# Mutating an antibody Fv against glutathione peroxidase

The target is glutathione peroxidase: MAVKDLVNNSIDENTVTIFSKSWCPHCKAAKALFEAKYPDVQKKIFELDLMDEGAEIQNYLYEKTGQRTVPNVFVKKEHIGGNDDTQAANKSGKLQTLINA

The starting Fv, numbered sequentially along each chain: VH: QVQLVQSGAEVKKPGSSVKVSCKASGYTFKRVTISWVRQAPGQGLEWIGGIVPGTGGTNYNAKFQGRVTITVDKSTTTAYMELSSLRSEDTAVYFCAREYVGSFGIEDVVWGQGTTVTVSS VL: DIQMTQSPSSLSASVGDRVTITCKASQSIYKYLAWYQQKPGKAPKFLIYAASRRASGVPDRFSGSGSGTDFTLTISSLQPEDFATYFCQQQFSTPPTFGQGTKLEIK

The two are predicted to dock like this:
Amino acid sequence: MAVKDLVNNSIDENTVTIFSKSWCPHCKAAKALFEAKYPDVQKKIFELDLMDEGAEIQNYLYEKTGQRTVPNVFVKKEHIGGNDDTQAANKSGKLQTLINA
Amino acid sequence: QVQLVQSGAEVKKPGSSVKVSCKASGYTFKRVTISWVRQAPGQGLEWIGGIVPGTGGTNYNAKFQGRVTITVDKSTTTAYMELSSLRSEDTAVYFCAREYVGSFGIEDVVWGQGTTVTVSS
Amino acid sequence: DIQMTQSPSSLSASVGDRVTITCKASQSIYKYLAWYQQKPGKAPKFLIYAASRRASGVPDRFSGSGSGTDFTLTISSLQPEDFATYFCQQQFSTPPTFGQGTKLEIK
């Protein structure tokens, strides 16, 4: 399966999709937010540093979104951004609005 | 059932190197790391570094950067930790650990039995 | 590096007692906290992950709680085989650091 299909299908099929690296504190903070506030929401989490195709996925995400960094967060198909963007979207109520819509 | 069996005890002189092996049985899971942790006599636990067997990617505690090399031989499912320029303060029991990375961080850990390394003149 | 401070450093207790051990992180680690048990001459044994989830095969008398910086391990009814040293470990940031240990002696 092409990396493009893997990424796009995951974003389309899941309420929350997080592209992450297992060692990254910012990634862990973003995952912790969703676990605490949305524990029952359908989530897909990729640990790119544990996958052979991880670098290829990250390159495609850069092509798709302009963001090369992790975490790279999508909620209800919308690109939220990194951890700072995710925390801000939580504080503003944007995450709740997207998930409830 | 995953088991980790480490190589036997070593007695080394200062300035030499030691290479400890850690043979894993039964691990076929993706999302696994192998870590190395040491414990000096009567002391706590100190993480040395780790490796992702699937990709070969490594991460080291800065304290050991430049003196430690962690490798894996996938054909024998054996990880290795080599520590060079040994000093007396490197005397410790060295443990390998297989870590499963799940949705909630590290969700399972299996430890090797430990390898005693003694550095004395 | 994130410093992990355990309290107490040691304690003595009787079979059947409820025991609580605490672990404090120098910064928030959310729930990325594990507990290990280590008996003399043995490798550590994985007890608790994600602050509160028991590892496979761990008796339900062991429980963990907390988030952020303050965490506890509770043994609800101490058994003779629970004599050991207990370590917390943060798994939020590299290097994953351990607390200094709490030695539990059974009287």

Structures and binding changes alike are computed rather than measured, with each outcome reflecting how a structure prediction model rates the interface.

## Light-chain F92Q/S93Y

Light-chain F92Q/S93Y ranks far lower than the starting design. In CDR-L3, F92 rests against target P25 and K28 and hydrogen-bonds to K28 through its backbone, while S93 only grazes the same pair. The mutant cannot be placed reliably on the target, so its contacts are unknown. Losing a hydrophobic ring at 92 or adding bulk at 93 could each be responsible.

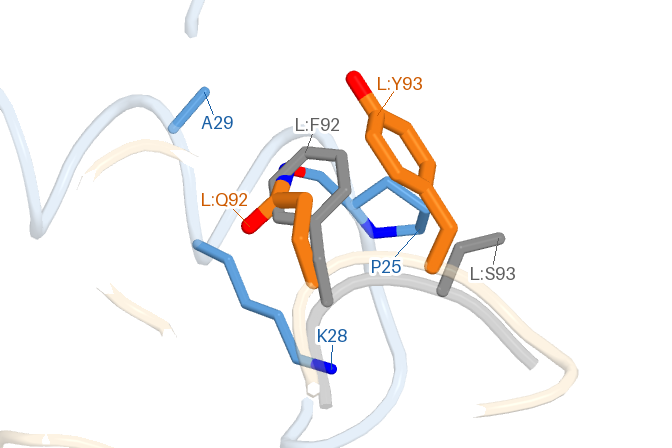
Light-chain F92Q/S93Y, with old side chains in gray, new ones in orange, and target P25, K28 and A29 in blue. In every panel, a dashed line is a polar contact in that particular model; a bond that most other predictions lack is treated as absent in the text.

## Heavy-chain T55Y

The calculation disfavors heavy-chain T55Y. This CDR-H2 threonine lightly touches target D49 and M51, and with tyrosine in its place the model finds no dependable binding arrangement. A light contact need not mean spare room, and the ring may be too large here.

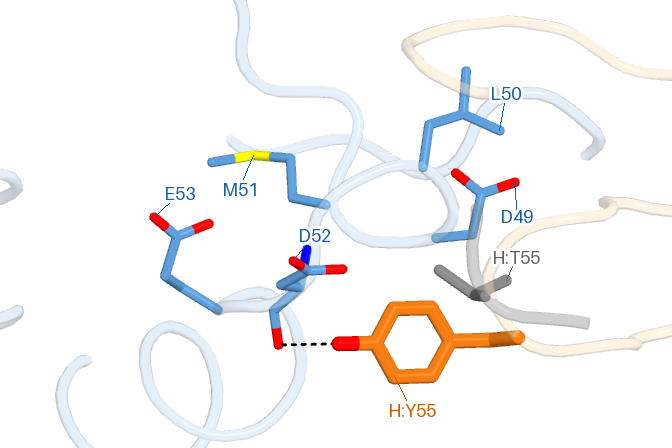
Heavy-chain T55Y beside the target stretch from D49 to E53.

## Heavy-chain T55S

Predicted binding is essentially unchanged by heavy-chain T55S. Serine still brushes target D49 but no longer reaches M51, and elsewhere light-chain P96 gains contact with target W23. Serine keeps threonine's hydroxyl and drops its methyl group, so the contrast with tyrosine suggests that small size matters more than the methyl. The starting design remains the running best.

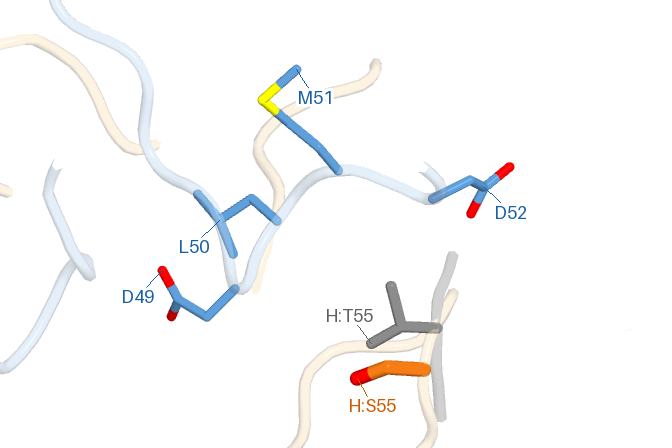
Heavy-chain T55S with target D49, L50, M51 and D52.

## Heavy-chain R31Y/V101I

Heavy-chain R31Y/V101I ranks about level with the running best and is not kept. In CDR-H1, R31 only skims target E47 and L50, whereas tyrosine lies against both and also reaches M51. In CDR-H3, isoleucine meets target L50 as valine did. More contact does not automatically earn a higher rank.

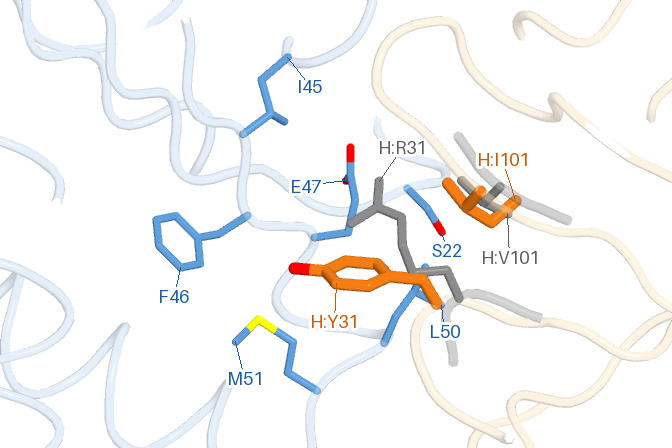
Heavy-chain R31Y/V101I among target residues including E47, L50 and M51.

## Heavy-chain S103K

Heavy-chain S103K is predicted to boost binding and becomes the running best. Neither serine nor lysine holds a consistent contact with the target from this CDR-H3 position, so the contacts do not explain the gain. An indirect effect on the loop's shape is one possibility.

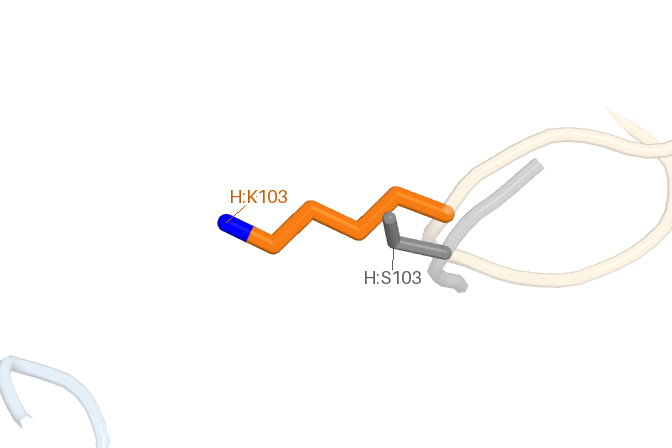
Heavy-chain S103K, with no target residue near enough to be shown.

## Heavy-chain G57E

Adding heavy-chain G57E gives a mutant that ranks higher, and the mutation is carried forward with S103K. The CDR-H2 glycine has no stable target contact, while glutamate just reaches target W23 and D49. These faint contacts are a poor explanation, particularly as glutamate and aspartate are both negatively charged. Replacing a flexible glycine might instead steady the loop.

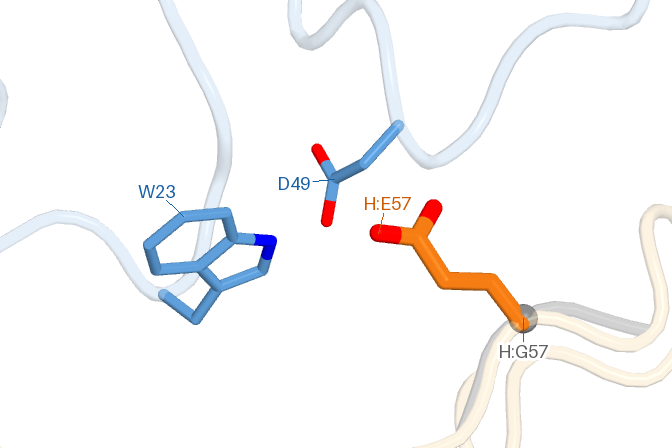
Heavy-chain G57E near target W23 and D49.

## Light-chain F92W

Light-chain F92W is predicted to diminish binding sharply. Phenylalanine fits against target P25 and K28, with a backbone hydrogen bond to K28, but tryptophan leaves the model without a trustworthy complex. Because this mutation comes alone, it shows that being aromatic is not enough at position 92. The larger double ring probably fits poorly against the target helix.

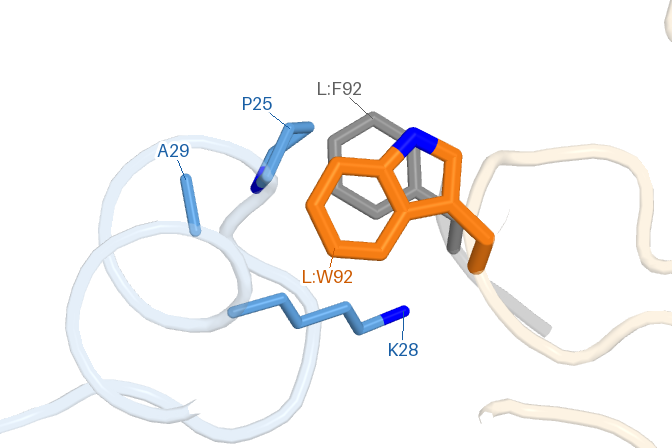
Light-chain F92W beside target P25, K28 and A29.

## Light-chain P96Y

The calculation strongly favors light-chain P96Y, which joins the running best. Proline at this CDR-L3 position makes no lasting target contact, whereas tyrosine packs against target W23 and hydrogen-bonds to K28. Tyrosine suits such a pair of neighbors, offering a ring to the tryptophan and a polar hydroxyl that can partner a lysine.

Heavy-chain V52, E57 and N59 also gain contact with target W23. The benefit may therefore extend beyond the new side chain, with both antibody chains closing around one large aromatic residue.

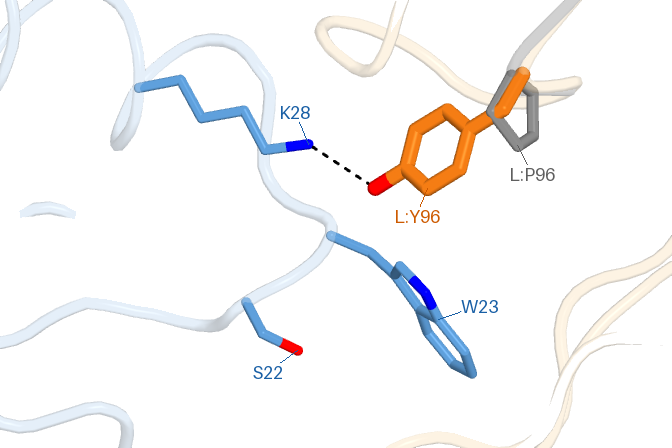
Light-chain P96Y with target S22, W23 and K28.

## Light-chain Y96R

With light-chain Y96R, predicted binding is greatly reduced, so tyrosine stays. Arginine hardly touches target W23 and loses the hydrogen bond to K28. Heavy-chain E57 and light-chain T94 also lose their packing against W23, although light-chain S93 gains contact with target P25. Arginine is large, but it lacks an aromatic ring and brings a positive charge near the target lysine. Either feature could contribute to the loss.

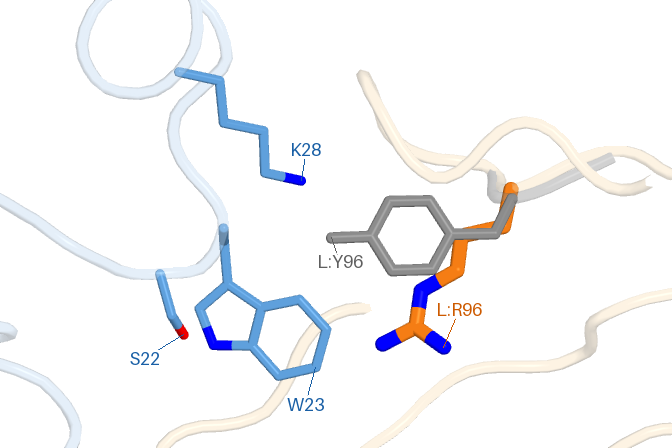
Light-chain Y96R with target S22, W23 and K28.

## Heavy-chain E57I/V101Y

Heavy-chain E57I/V101Y ranks worse than the running best. E57 lies against target W23, with its charge close to the like charge of D49. Isoleucine contacts both without that repulsion. Tyrosine at 101 keeps valine's contact with target L50 and adds S22, and heavy-chain T55 gains a hydrogen bond to the backbone of target D49. These changes all look helpful, so the contacts do not account for the drop, and neither mutation can be blamed alone.

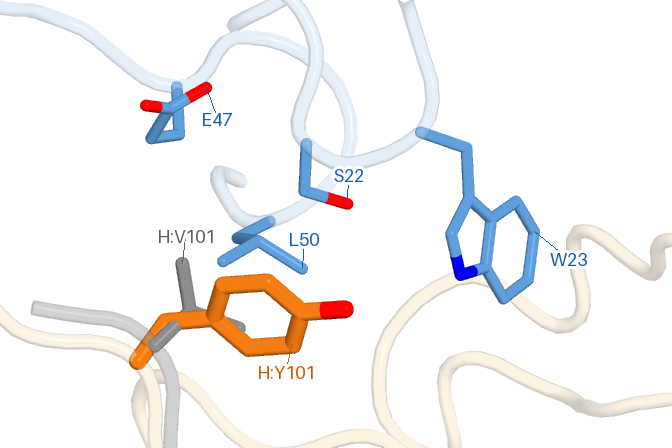
Heavy-chain V101Y with target S22, W23, E47 and L50.

## Heavy-chain T33I

Heavy-chain T33I leaves the ranking about where it was and is not adopted. Threonine and isoleucine both sit against target W23 from CDR-H1. They share a branched shape, which may be all this contact needs, since exchanging the hydroxyl for more hydrocarbon brings no clear advantage.

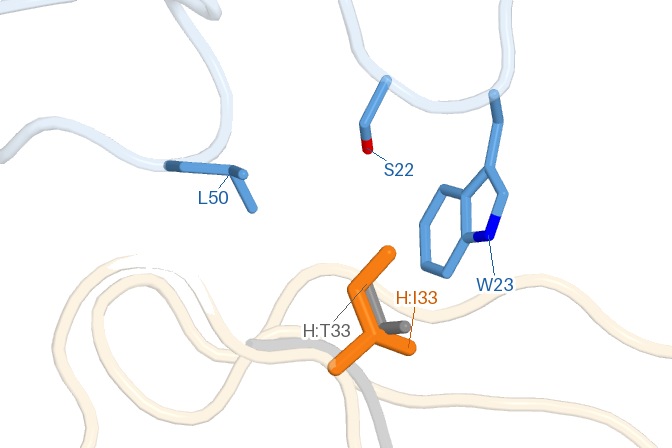
Heavy-chain T33I near target S22, W23 and L50.

## Heavy-chain K103P

The calculation is largely indifferent to heavy-chain K103P, and lysine is retained. A glancing contact with target E35 gives way to an equally faint one with I45. Since uncharged proline does about as well, lysine's earlier advantage over serine is unlikely to rest on charge alone.

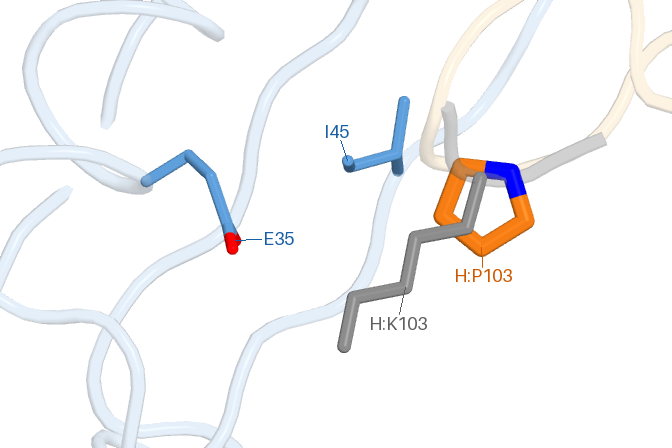
Heavy-chain K103P with target E35 and I45.

## Heavy-chain K30T

Heavy-chain K30T makes no appreciable difference to predicted binding, so the running best stands. Neither residue engages the target consistently. Although position 30 belongs to CDR-H1, it appears to lie outside the working interface.

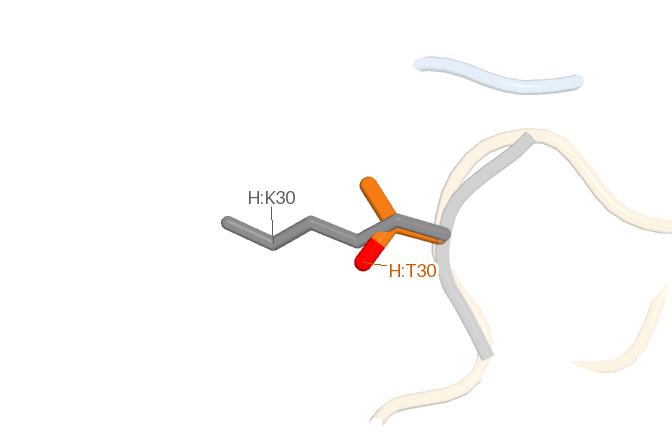
Heavy-chain K30T, with no target residue close enough to appear.

## Heavy-chain V101W/light-chain F92M

The combination heavy-chain V101W/light-chain F92M ranks lower. Tryptophan preserves valine's contact with target L50 and extends to S22 and K28. Methionine preserves phenylalanine's packing against target P25 and K28, along with the backbone hydrogen bond.

No lost contact explains the result. Both mutants with an aromatic residue at heavy-chain 101 rank worse, hinting at a size limit, but each carries a second mutation. Here flexible methionine could just as well be a poorer fit than phenylalanine's flat ring.

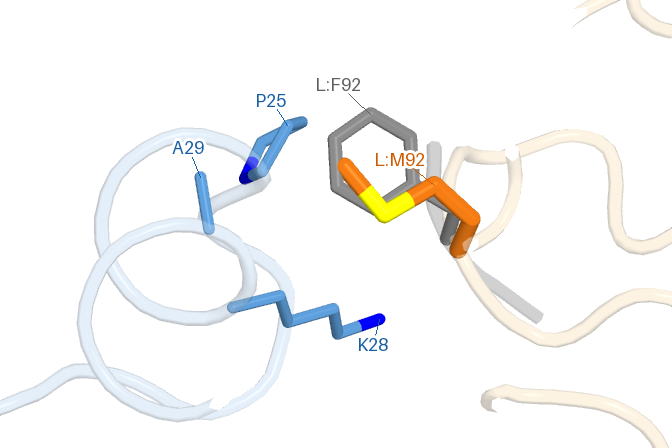
Light-chain F92M beside target P25, K28 and A29.

## Heavy-chain R31K/light-chain R53K

Predicted binding holds roughly steady with heavy-chain R31K/light-chain R53K, and the pair is not kept. Heavy-chain 31 still grazes target L50 but loses its light touch on E47. In CDR-L2, R53 only skims target E35 in the running best, and lysine makes no regular contact. Both mutations preserve positive charge, and these marginal contacts do not appear to require arginine.

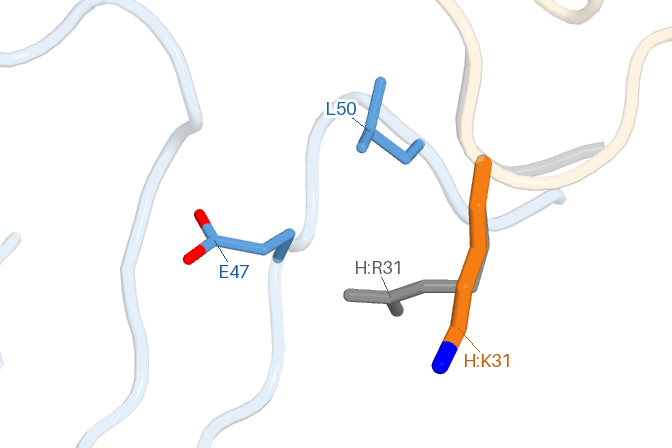
Heavy-chain R31K near target E47 and L50.

## Heavy-chain G54V/G105Y

Heavy-chain G54V/G105Y ranks better and becomes the running best. Neither glycine has a persistent target contact. In CDR-H2, valine now nestles against target L50, M51 and D52, a patch whose leucine and methionine suit a hydrophobic partner. In CDR-H3, tyrosine lies along target E35 and hydrogen-bonds to it, a natural pairing of hydroxyl and carboxylate.

Nearby, heavy-chain V52 and T55 gain packing against target D49, and T55 hydrogen-bonds to its backbone, while heavy-chain E57 loses its packing against target W23. Broader coverage of the target plausibly explains the gain, though the share of each mutation is unknown.

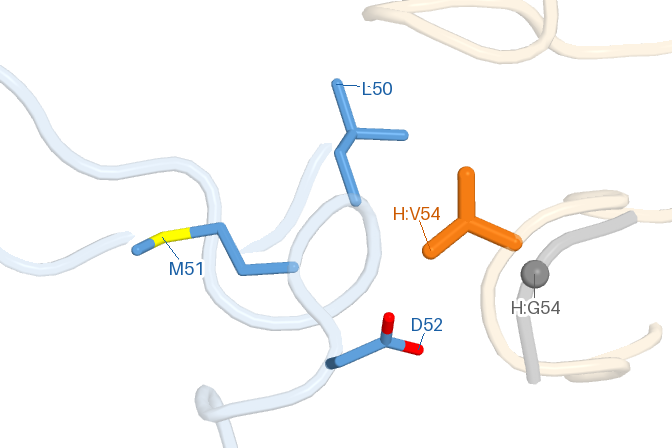
Heavy-chain G54V with target L50, M51 and D52.

## Heavy-chain F104I

Heavy-chain F104I is neither favored nor disfavored, so phenylalanine stays. Its ring contacts target K31, E35 and I45 from CDR-H3, and isoleucine keeps K31 and E35. Neighboring heavy-chain K103 gains packing against target K43 but loses a backbone hydrogen bond to K31. A sizable hydrophobic side chain seems sufficient at 104, with or without a ring.

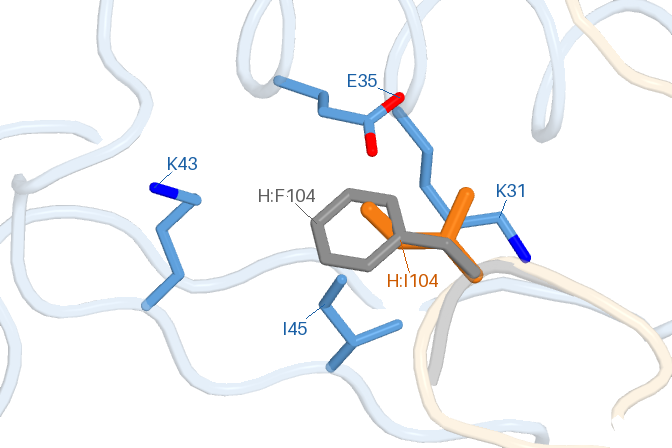
Heavy-chain F104I among target K31, E35, K43 and I45.

## Heavy-chain K103I

Heavy-chain K103I ranks about the same as the running best and is not carried forward. In the running best, K103 now rests on target I45, hydrogen-bonds to the backbone of target K43, and uses its own backbone to hydrogen-bond to target K31. Isoleucine loses only the K43 bond, which therefore looks dispensable. As with proline, the position tolerates the loss of its charge.

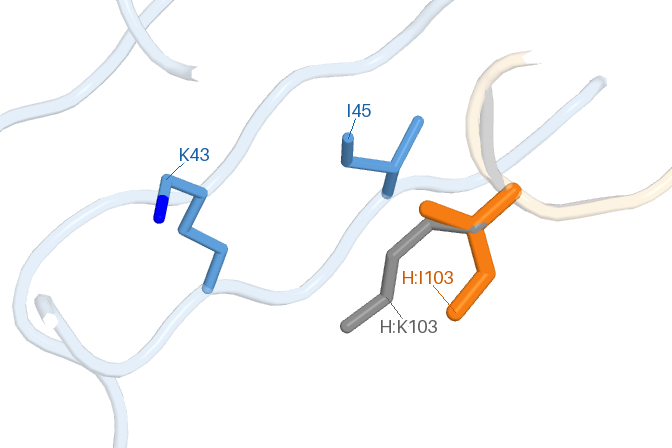
Heavy-chain K103I beside target K43 and I45.

## The overall best design

The best design combines heavy-chain G54V/G57E/S103K/G105Y with light-chain P96Y. It ranks far higher than the start, and its interface is predicted with confidence.

Its sequence: VH: QVQLVQSGAEVKKPGSSVKVSCKASGYTFKRVTISWVRQAPGQGLEWIGGIVPVTGETNYNAKFQGRVTITVDKSTTTAYMELSSLRSEDTAVYFCAREYVGKFYIEDVVWGQGTTVTVSS VL: DIQMTQSPSSLSASVGDRVTITCKASQSIYKYLAWYQQKPGKAPKFLIYAASRRASGVPDRFSGSGSGTDFTLTISSLQPEDFATYFCQQQFSTPYTFGQGTKLEIK

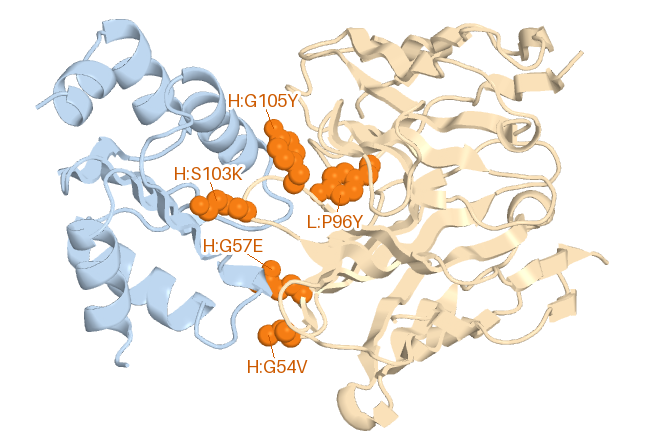
The whole final complex, with the target in pale blue, the Fv in pale orange, and side chains that differ from the start as orange spheres.

## What this target wants from a binder

The predictions favor a binder that surrounds target W23 and holds the helix bearing P25 and K28. The clearest preferences are in CDR-L3: tyrosine at light-chain 96, which links W23 and K28, and phenylalanine at light-chain 92, which lies on the helix. Heavy-chain T33, V52 and N59 and light-chain T94 add packing around W23. Light-chain Y32 and Q91 hydrogen-bond to K28, and light-chain Y30 covers target A29 and A32.

Around this core, the calculation favors the pairing of a compact hydrophobic residue at heavy-chain 54, against target L50 and M51, with a hydrogen-bonding tyrosine at heavy-chain 105, against target E35. Light-chain R53 also forms a salt bridge with E35 in the final model. On the heavy chain, a small hydroxyl-bearing residue suits 55, and either phenylalanine or isoleucine serves at 104. Glutamate ranks above glycine at 57 and lysine above serine at 103, for unclear reasons, though proline and isoleucine match lysine there.

The predictions argue against tryptophan at light-chain 92, arginine at light-chain 96 and tyrosine at heavy-chain 55. Large aromatics at heavy-chain 101 and glutamine or methionine at light-chain 92 are also suspect, as is tyrosine at light-chain 93, though only on the evidence of double mutants. Every favored mutation falls at a position that previously lacked a steady target contact, whereas enlarging side chains already packed against the target brings no predicted gain.